A binder for this site has to bury greasy side chains while satisfying the polar groups mixed in among them. The target is a FabA/FabZ beta-hydroxyacyl-(acyl-carrier-protein) dehydratase from Flavobacteriia, and the site spans loop, helix and strand, with phenylalanines close to a glutamate and to backbone that can form hydrogen bonds. The binder is a nanobody, and both chains are numbered sequentially, without any antibody scheme. All structures and outcomes here are computed, not measured.

Target: MLISKENITSIIPQRAPFVMIDSLLDANETGFNTEFKITADNLFLDNGILSESSLIENIAQTCAAGFGYLNSLIEGGEPKLGFIGAVTQVQVIESAKLNDVIETAVQILSTFDTIHLVEGTAKSNGTVLLSCQMKIVLA

Starting nanobody: QVQLVESGGGLVQAGGSLRLSCAASGFTGGPNIVAWYRQAPGKEREWVAAILIAIDAPKYADSVKGRFTISRDNAKNTVYLQMNSLKPEDTAVYYCYVQNADVYWGQGTQVTVSA

The predicted pose of the binder on its target:
Amino acid sequence: MLISKENITSIIPQRAPFVMIDSLLDANETGFNTEFKITADNLFLDNGILSESSLIENIAQTCAAGFGYLNSLIEGGEPKLGFIGAVTQVQVIESAKLNDVIETAVQILSTFDTIHLVEGTAKSNGTVLLSCQMKIVLA
Amino acid sequence: QVQLVESGGGLVQAGGSLRLSCAASGFTGGPNIVAWYRQAPGKEREWVAAILIAIDAPKYADSVKGRFTISRDNAKNTVYLQMNSLKPEDTAVYYCYVQNADVYWGQGTQVTVSA
């Protein structure tokens, strides 16, 4: 575990109650991993179900945490935040639900200057729930 | 450049009403969340109300439920907070918050509720 739930807002700009990741498990030049437990107080639940857009938000925040962490390792560097330029190739397999533990993996597919193409996959109990690609533009 | 500008704050007597506005500009995509936070003197910034765009649902903190209403006008790119039955404990700087993977804050508008 690289960044705990208690410290996650040190590397992402989102704030309670809109934080959609718990902890950053791993981050390097090839990818990122996060974990997130869906609890009853989550504002994004609708009849115990998280929508496709909520899982896309989880993947986006995984990117923010991963890039934020890597940037914080640079001598004198501060975490730099970016924005999503595009979300593509969304494949929805199954909805996330209350009490699921979402394990999210992001793979960096290519980099051009400050633009990164990534693929994100959200899983629960080994089952893929959603995958997509994102273009992330770093500041 | 994304900018959020709040307006509509001021001094009001307890029991009165105010309507806050947050004008948004410079977005290159629709928001996922629009929200209001507030910060009273000596306290941490706290969430007040939000619209979760994906489910078209307003959400409220317990302390304001039934008194405050969040809304938005897509044509004007503006988010509103209608505040009714104001109490002295509602005195704070109110901040607009917009989230679409990135997070943007407004500069804040002061609301003061006198007894």

Initially, binder residues I33, A35, Y37, W47, A50, L52 and Y97 surround target F18. CDR2 lies along target L43 and F44, while CDR3 reaches target P13, Q14, E57 and I84.

## Variant 1: CDR2 and CDR3

In A50P+I55P+Y97R+D102E, the original A50 and Y97 rest against target F18, while I55 and D102 graze target L43 and G82, respectively. Compared with the starting design, the variant ranks far lower for predicted binding. No reliable complex emerges. Prolines may distort CDR2, and arginine brings charge to an aromatic patch, but these effects cannot be separated.

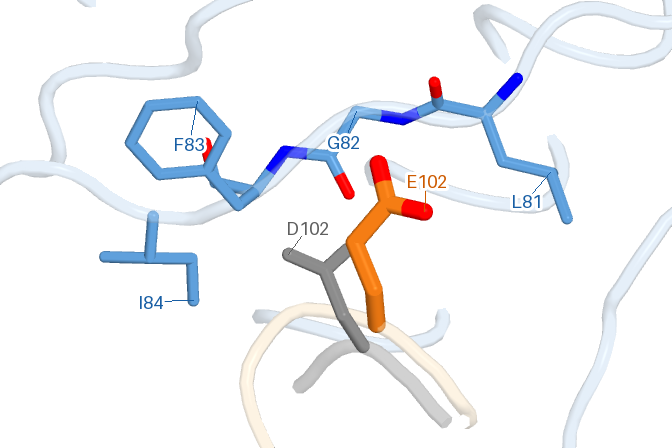
D102E, overlaid on the earlier pose near target L81, G82 and F83, with the old side chain gray, the new one orange and target residues blue. The close-ups each come from a single predicted structure, whose polar contacts are dashed; some don't hold up in repeat predictions, and the text doesn't count them.

## Variant 2: position 99

Q99R replaces a CDR3 glutamine that lies against target Q14 and hydrogen-bonds to target E57. With it, the binder is predicted to hold the target far less tightly, and its placement becomes uncertain. Arginine might seem a natural partner for glutamate, but it is probably too long for this space.

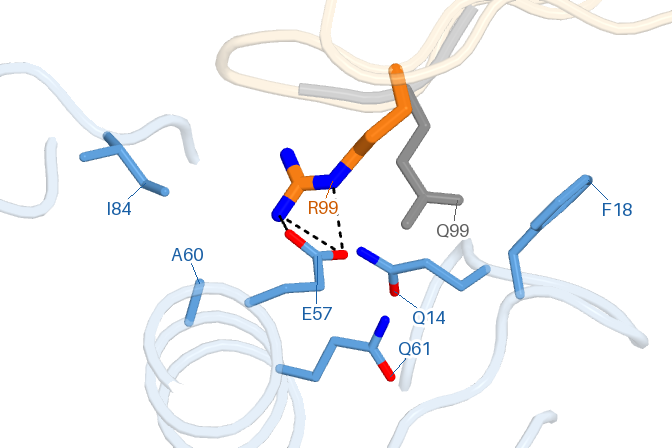
Q99R near target Q14, F18 and E57.

## Variant 3: position 102

D102T changes the CDR3 aspartate that brushes target G82. Against the starting design, the predicted advantage goes to the variant, which becomes the best design so far. Threonine settles against target L81, plausibly because it offers a methyl group and spares this largely nonpolar stretch a negative charge.

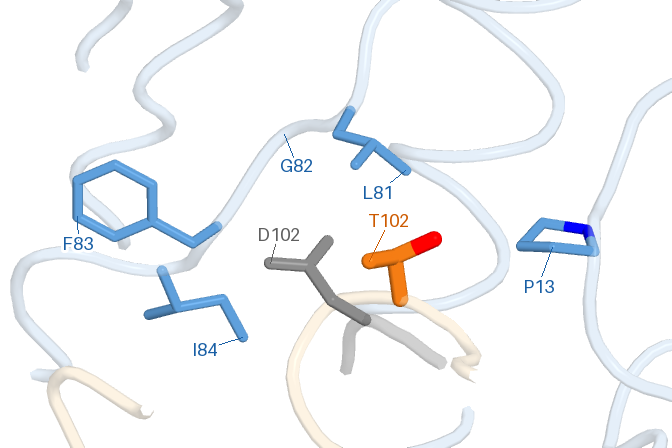
D102T beside target L81, G82 and F83.

## Variant 4: CDR1 and CDR3

A35L+Y97Q+T102V+V103T alters A35 and Y97, both on target F18, along with T102 on target L81 and V103 on target P13 and Q14. Following these replacements, predicted binding falls sharply, and no pose can be trusted. Leucine may crowd F18 while glutamine removes an aromatic neighbor, though neither is tested alone.

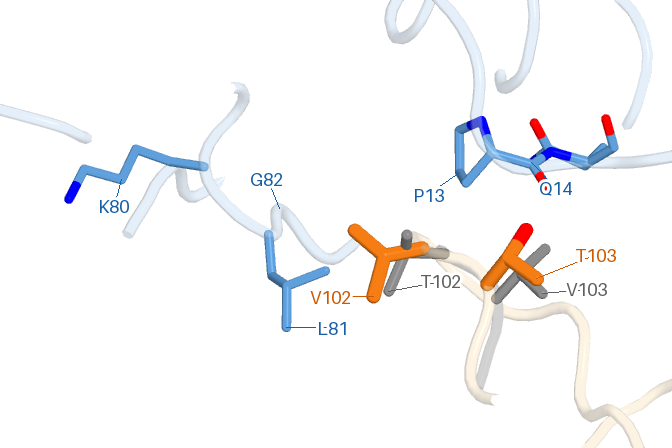
T102V and V103T, overlaid on the earlier pose near target P13, Q14 and L81.

## Variant 5: positions 35 and 104

A35R+Y104W enlarges an alanine touching target F18 and a tyrosine with no steady partner. If the binder takes these on, its engagement is expected to be severely impaired. The model finds no convincing arrangement. I suspect the arginine, a long cation in a spot that alanine already fills, but the tryptophan may contribute.

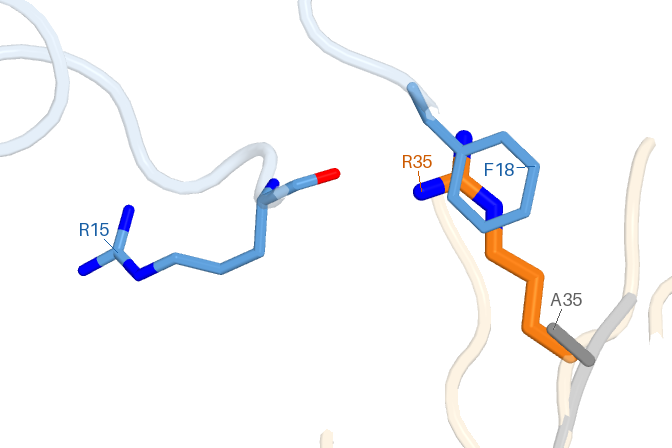
A35R, overlaid on the earlier pose beside target R15 and F18.

## Variant 6: CDR2 and CDR3

In L52I+K59F+T102K+V103L, L52 starts on target L43 and F44, K59 skims target L43, T102 meets target L81, and V103 covers target P13 and Q14. Benchmarked against the best design so far, the variant ranks far lower for predicted binding. The nanobody docks differently: I52 meets target F44 and E57, F59 meets target F44, L103 moves to target R15, and K102 has no stable partner. The new side chains apparently fit the original arrangement poorly as a set.

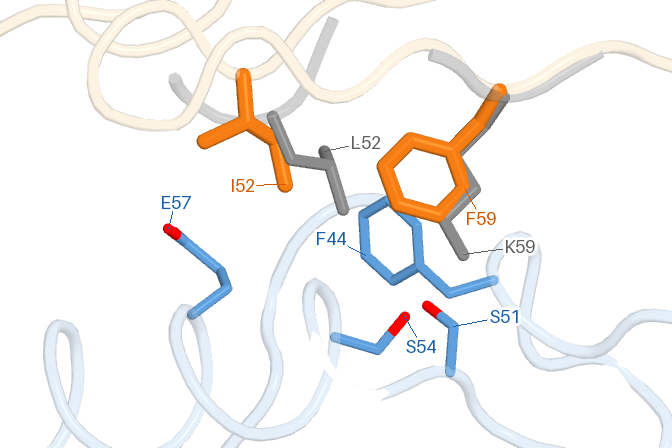
L52I and K59F near target F44, S54 and E57, with the old binder laid onto the new pose.

## Variant 7: positions 52, 54, 101 and 103

Before L52F+A54L+A101G+V103I, L52 contacts target L43 and F44, A54 grazes target S53, A101 now rests on target F83, and V103 touches target P13 and Q14. With these replacements, the modelled binder holds far less tightly. F52 keeps only F44, L54 presses on S53, G101 makes a backbone hydrogen bond to Q14, and I103 retains valine's partners. Lost packing at L43 and F83 may matter, but the contacts hardly explain so large a drop.

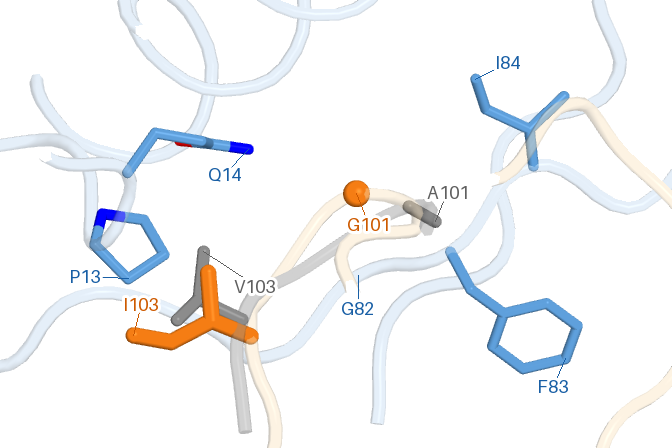
A101G and V103I near target P13, Q14 and F83.

## Variant 8: positions 97 and 101

Y97M+A101W replaces the tyrosine on target F18 and the alanine on target F83. The predicted advantage lies with the best design so far. M97 still touches F18, and W101 reaches target C63, A64, G82, F83, I136 and L138, its backbone hydrogen-bonding to target Q14. Binder N32 also bonds to target E57. Either the indole is an awkward fit or its added contacts cannot repay the loss of tyrosine.

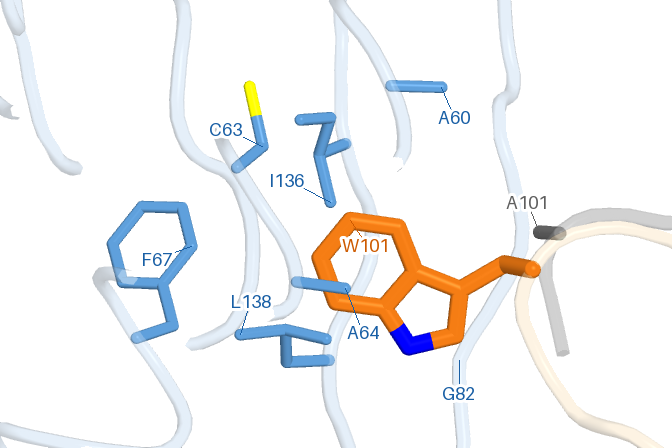
A101W among target C63, A64, I136 and L138.

## Variant 9: CDR2 and position 101

L52I+I55V+D56R+A101L changes L52 on target L43 and F44, A101 on target F83, and I55 and D56, which lack steady partners. Following these replacements, predicted binding is enhanced, and this becomes the best design so far. I52 spans target F18, L43 and F44, V55 reaches F44, and R56 just approaches target D46. L101 nestles against target A60 and I84, while binder Q99 gains packing with target E57 and binder T102 leaves target L81. Better hydrophobic filling probably helps, perhaps with the charge reversal near D46, but the credit belongs to the group.

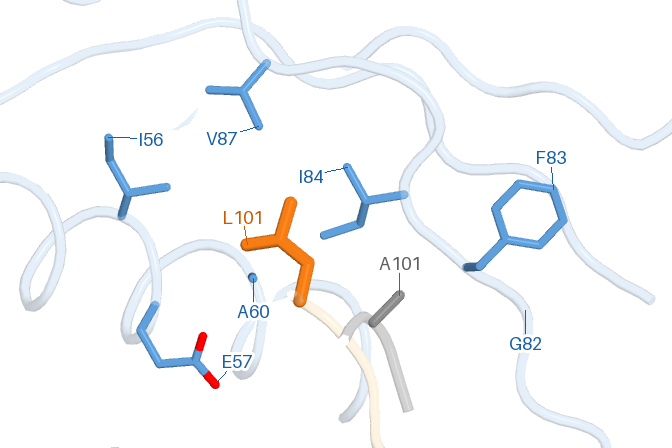
A101L near target A60, F83 and I84.

## Variant 10: all three CDRs

I33R+I52L+Y97V+L101H alters I33 on target F18 and F44, I52 on those and target L43, and L101 on target A60 and I84. It also removes Y97, which now both touches F18 and hydrogen-bonds to the backbone of target R15. These changes are expected to impair engagement severely, and no dependable pose results. Putting polar side chains into two hydrophobic contacts while deleting the tyrosine offers several possible causes.

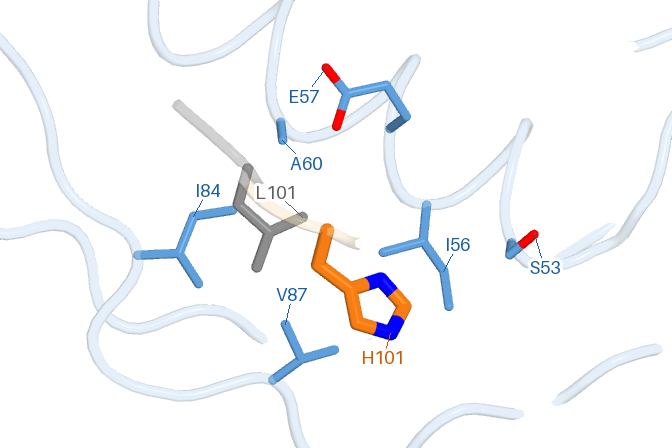
L101H near target E57, A60 and I84.

## Variant 11: position 97

Y97L alone replaces the tyrosine that contacts target F18 and the R15 backbone. Against the best design so far, it ranks lower for predicted binding. Leucine holds neither contact, and binder Q99 loses its packing on target E57, although binder L101 gains contacts with target Q14, G82 and F83. Hydrophobicity alone seems insufficient without tyrosine's reach and hydroxyl.

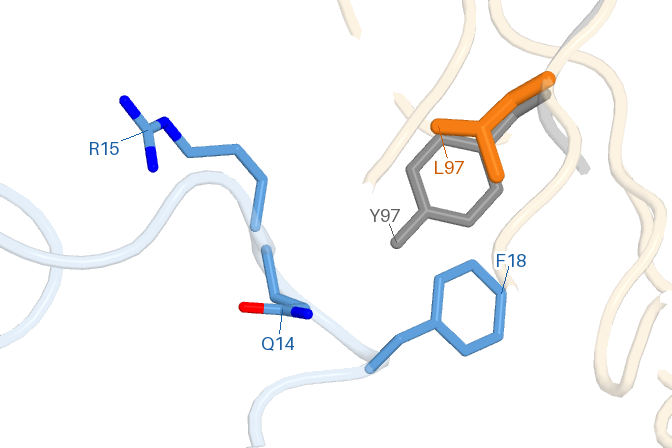
Y97L beside target Q14, R15 and F18.

## Variant 12: CDR2 and position 97

In A50P+I52L+V55A+Y97G, the original A50, I52 and Y97 all touch target F18. I52 also meets target L43 and F44, V55 meets F44, and Y97 bonds to target R15. The variant is predicted to bind far less tightly. The pose shifts: P50 contacts F18 and L43, L52 contacts F44 and target S53, and A55 and G97 lose touch. Despite new contacts elsewhere, binder Y37 and Q99 lose their hydrogen bonds to target A16 and E57, suggesting that the remodelled surface no longer holds the nanobody in register.

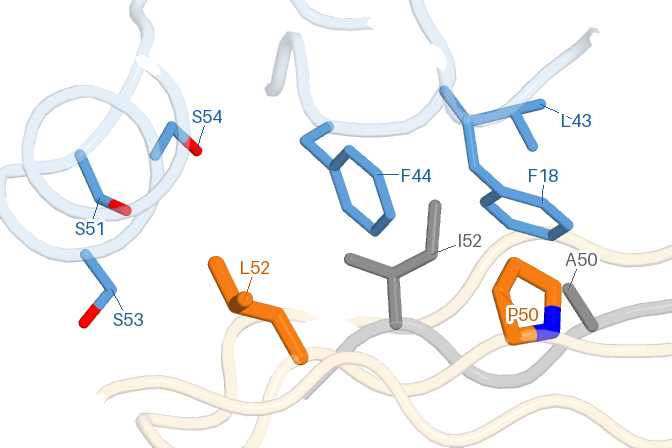
I52L and A50P near target F18, L43, F44 and S53.

## Variant 13: position 97

Y97S keeps a hydroxyl but removes the ring that lies against target F18 and carries that hydroxyl to the target R15 backbone. The best design so far holds a large predicted advantage. Serine makes no steady contact, and binder Q99 loses target Q14 and E57, although binder N32 and L101 find new partners. Serine probably leaves a larger gap than leucine did, unsettling the neighboring glutamine.

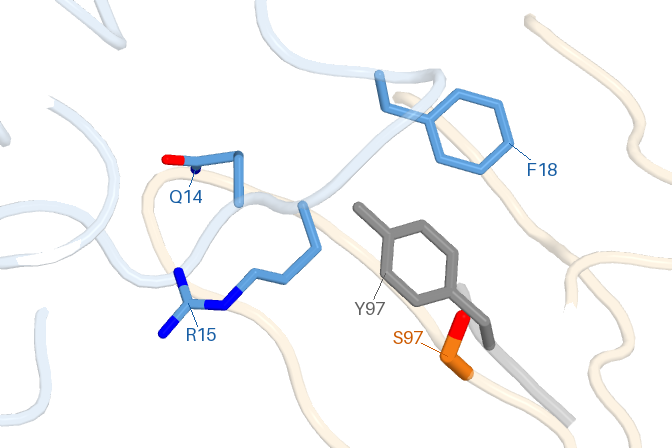
Y97S beside target Q14, R15 and F18.

## Variant 14: positions 52 and 102

I52V+T102I shortens the isoleucine on target F18, L43 and F44 and replaces a threonine that skims target P13, Q14, G82 and F83. Following this, computed binding is greatly reduced. V52 retains only F44, while I102 lies against G82 and F83 and the backbone of binder L101 bonds to Q14. The lost reach at 52 is a plausible cause, though it is not isolated.

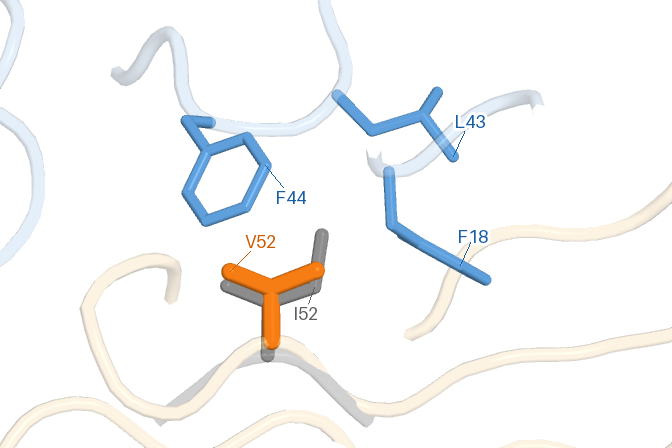
I52V near target F18, L43 and F44.

## Variant 15: position 50

A50D changes the CDR2 alanine against target F18. If the binder takes it on, engagement is expected to be badly impaired. Aspartate still touches F18, and the contacts of binder Q99 and L101 rearrange somewhat. The likely cost is stripping water from a carboxylate beside a ring that offers no compensating charge.

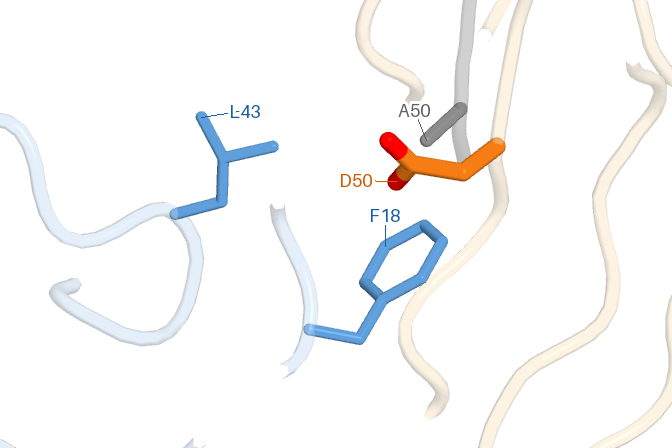
A50D beside target F18 and L43.

## Variant 16: positions 59 and 102

K59V+T102H replaces the lysine lying along target L43 and the threonine loosely touching target P13, Q14, G82 and F83. The variant ranks below the best design so far for predicted binding. H102 contacts target L81 and F83 and hydrogen-bonds to the G82 backbone, but V59 hardly reaches L43. Lysine's long aliphatic stem may be worth more than histidine's gains.

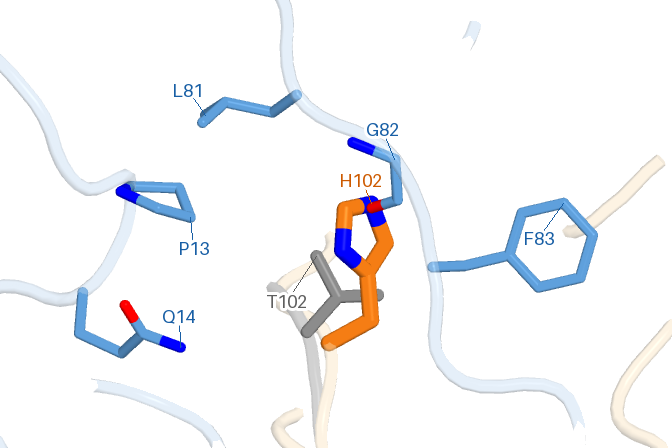
T102H near target L81, G82 and F83.

## Variant 17: positions 56 and 101

R56Y+L101K changes the arginine just touching target D46 and the leucine on target A60 and I84. With this pair, the binder is predicted to hold far less tightly, with no credible pose. Lysine would bring charge into a hydrophobic recess, and tyrosine would forfeit any electrostatic attraction to D46; either could contribute.

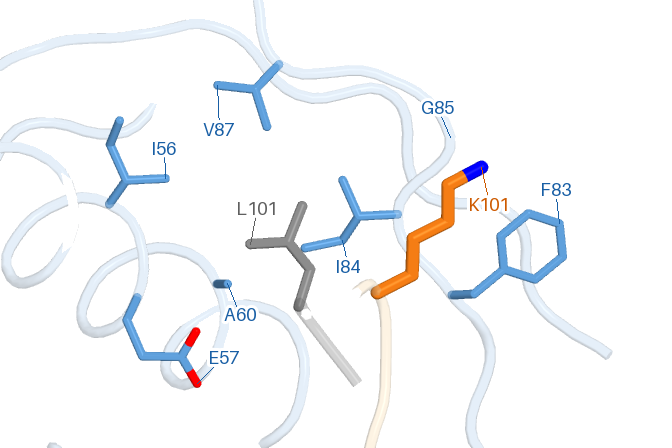
L101K, overlaid on the earlier pose near target E57, A60 and I84.

## Variant 18: positions 33 and 50

I33V+A50S alters the isoleucine on target F18 and F44 and the alanine on F18. Against the best design so far, the predicted advantage goes to the variant, which is carried forward. Both residues keep their partners, so these contacts do not explain the gain. Serine, unlike aspartate, is small and neutral, and valine may ease the fit.

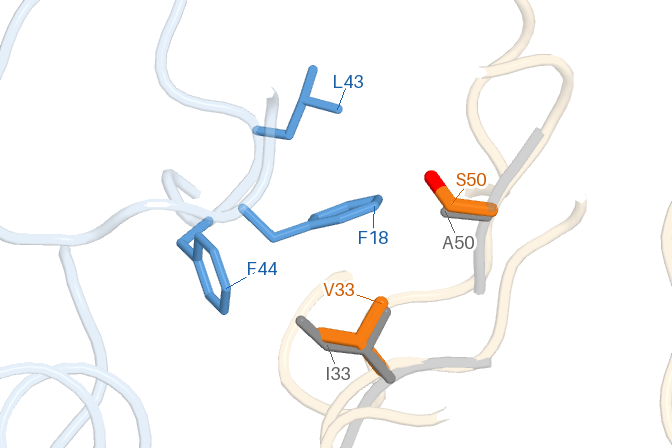
I33V and A50S around target F18, L43 and F44.

## What this target wants

The best design overall is variant 18, carrying I33V+A50S+L52I+I55V+D56R+A101L+D102T. Its modelled interface is confident, and its predicted binding is far better than the start's.

Final nanobody: QVQLVESGGGLVQAGGSLRLSCAASGFTGGPNVVAWYRQAPGKEREWVASIIIAVRAPKYADSVKGRFTISRDNAKNTVYLQMNSLKPEDTAVYYCYVQNLTVYWGQGTQVTVSA

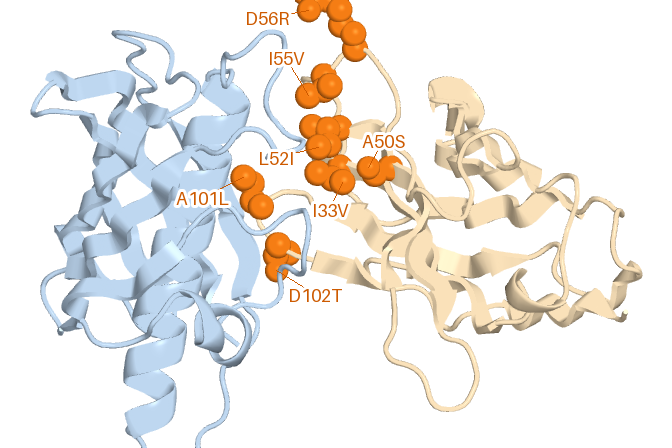
The final complex, with target pale blue, binder pale orange and side chains differing from the start as orange spheres.

The predictions favor a close, uncharged enclosure for target F18, built from binder V33, A35, Y37, W47, S50, I52 and Y97, with small residues at 35 and 50. Isoleucine at 52, valine at 55 and the stem of K59 extend this surface over target L43 and F44. In CDR3, the favored design places leucine at 101 against target A60 and I84, and valine at 103 against target P13 and Q14. Many of these preferences rest on combined replacements; those for Y97, Q99 and T102, and against D50, were isolated.

The favored polar groups are neutral and well placed. Binder Y37, Y97 and T102 hydrogen-bond to the backbone of target A16, R15 and G82, respectively, and binder Q99 bonds to target E57 and the F18 backbone. Added charge appears in the favored design only at the edge, with binder R56 near target D46. The predictions argue against charge around F18, arginine at 99 and smaller residues at 97, and more tentatively against prolines in CDR2 and polar or very bulky side chains at 101.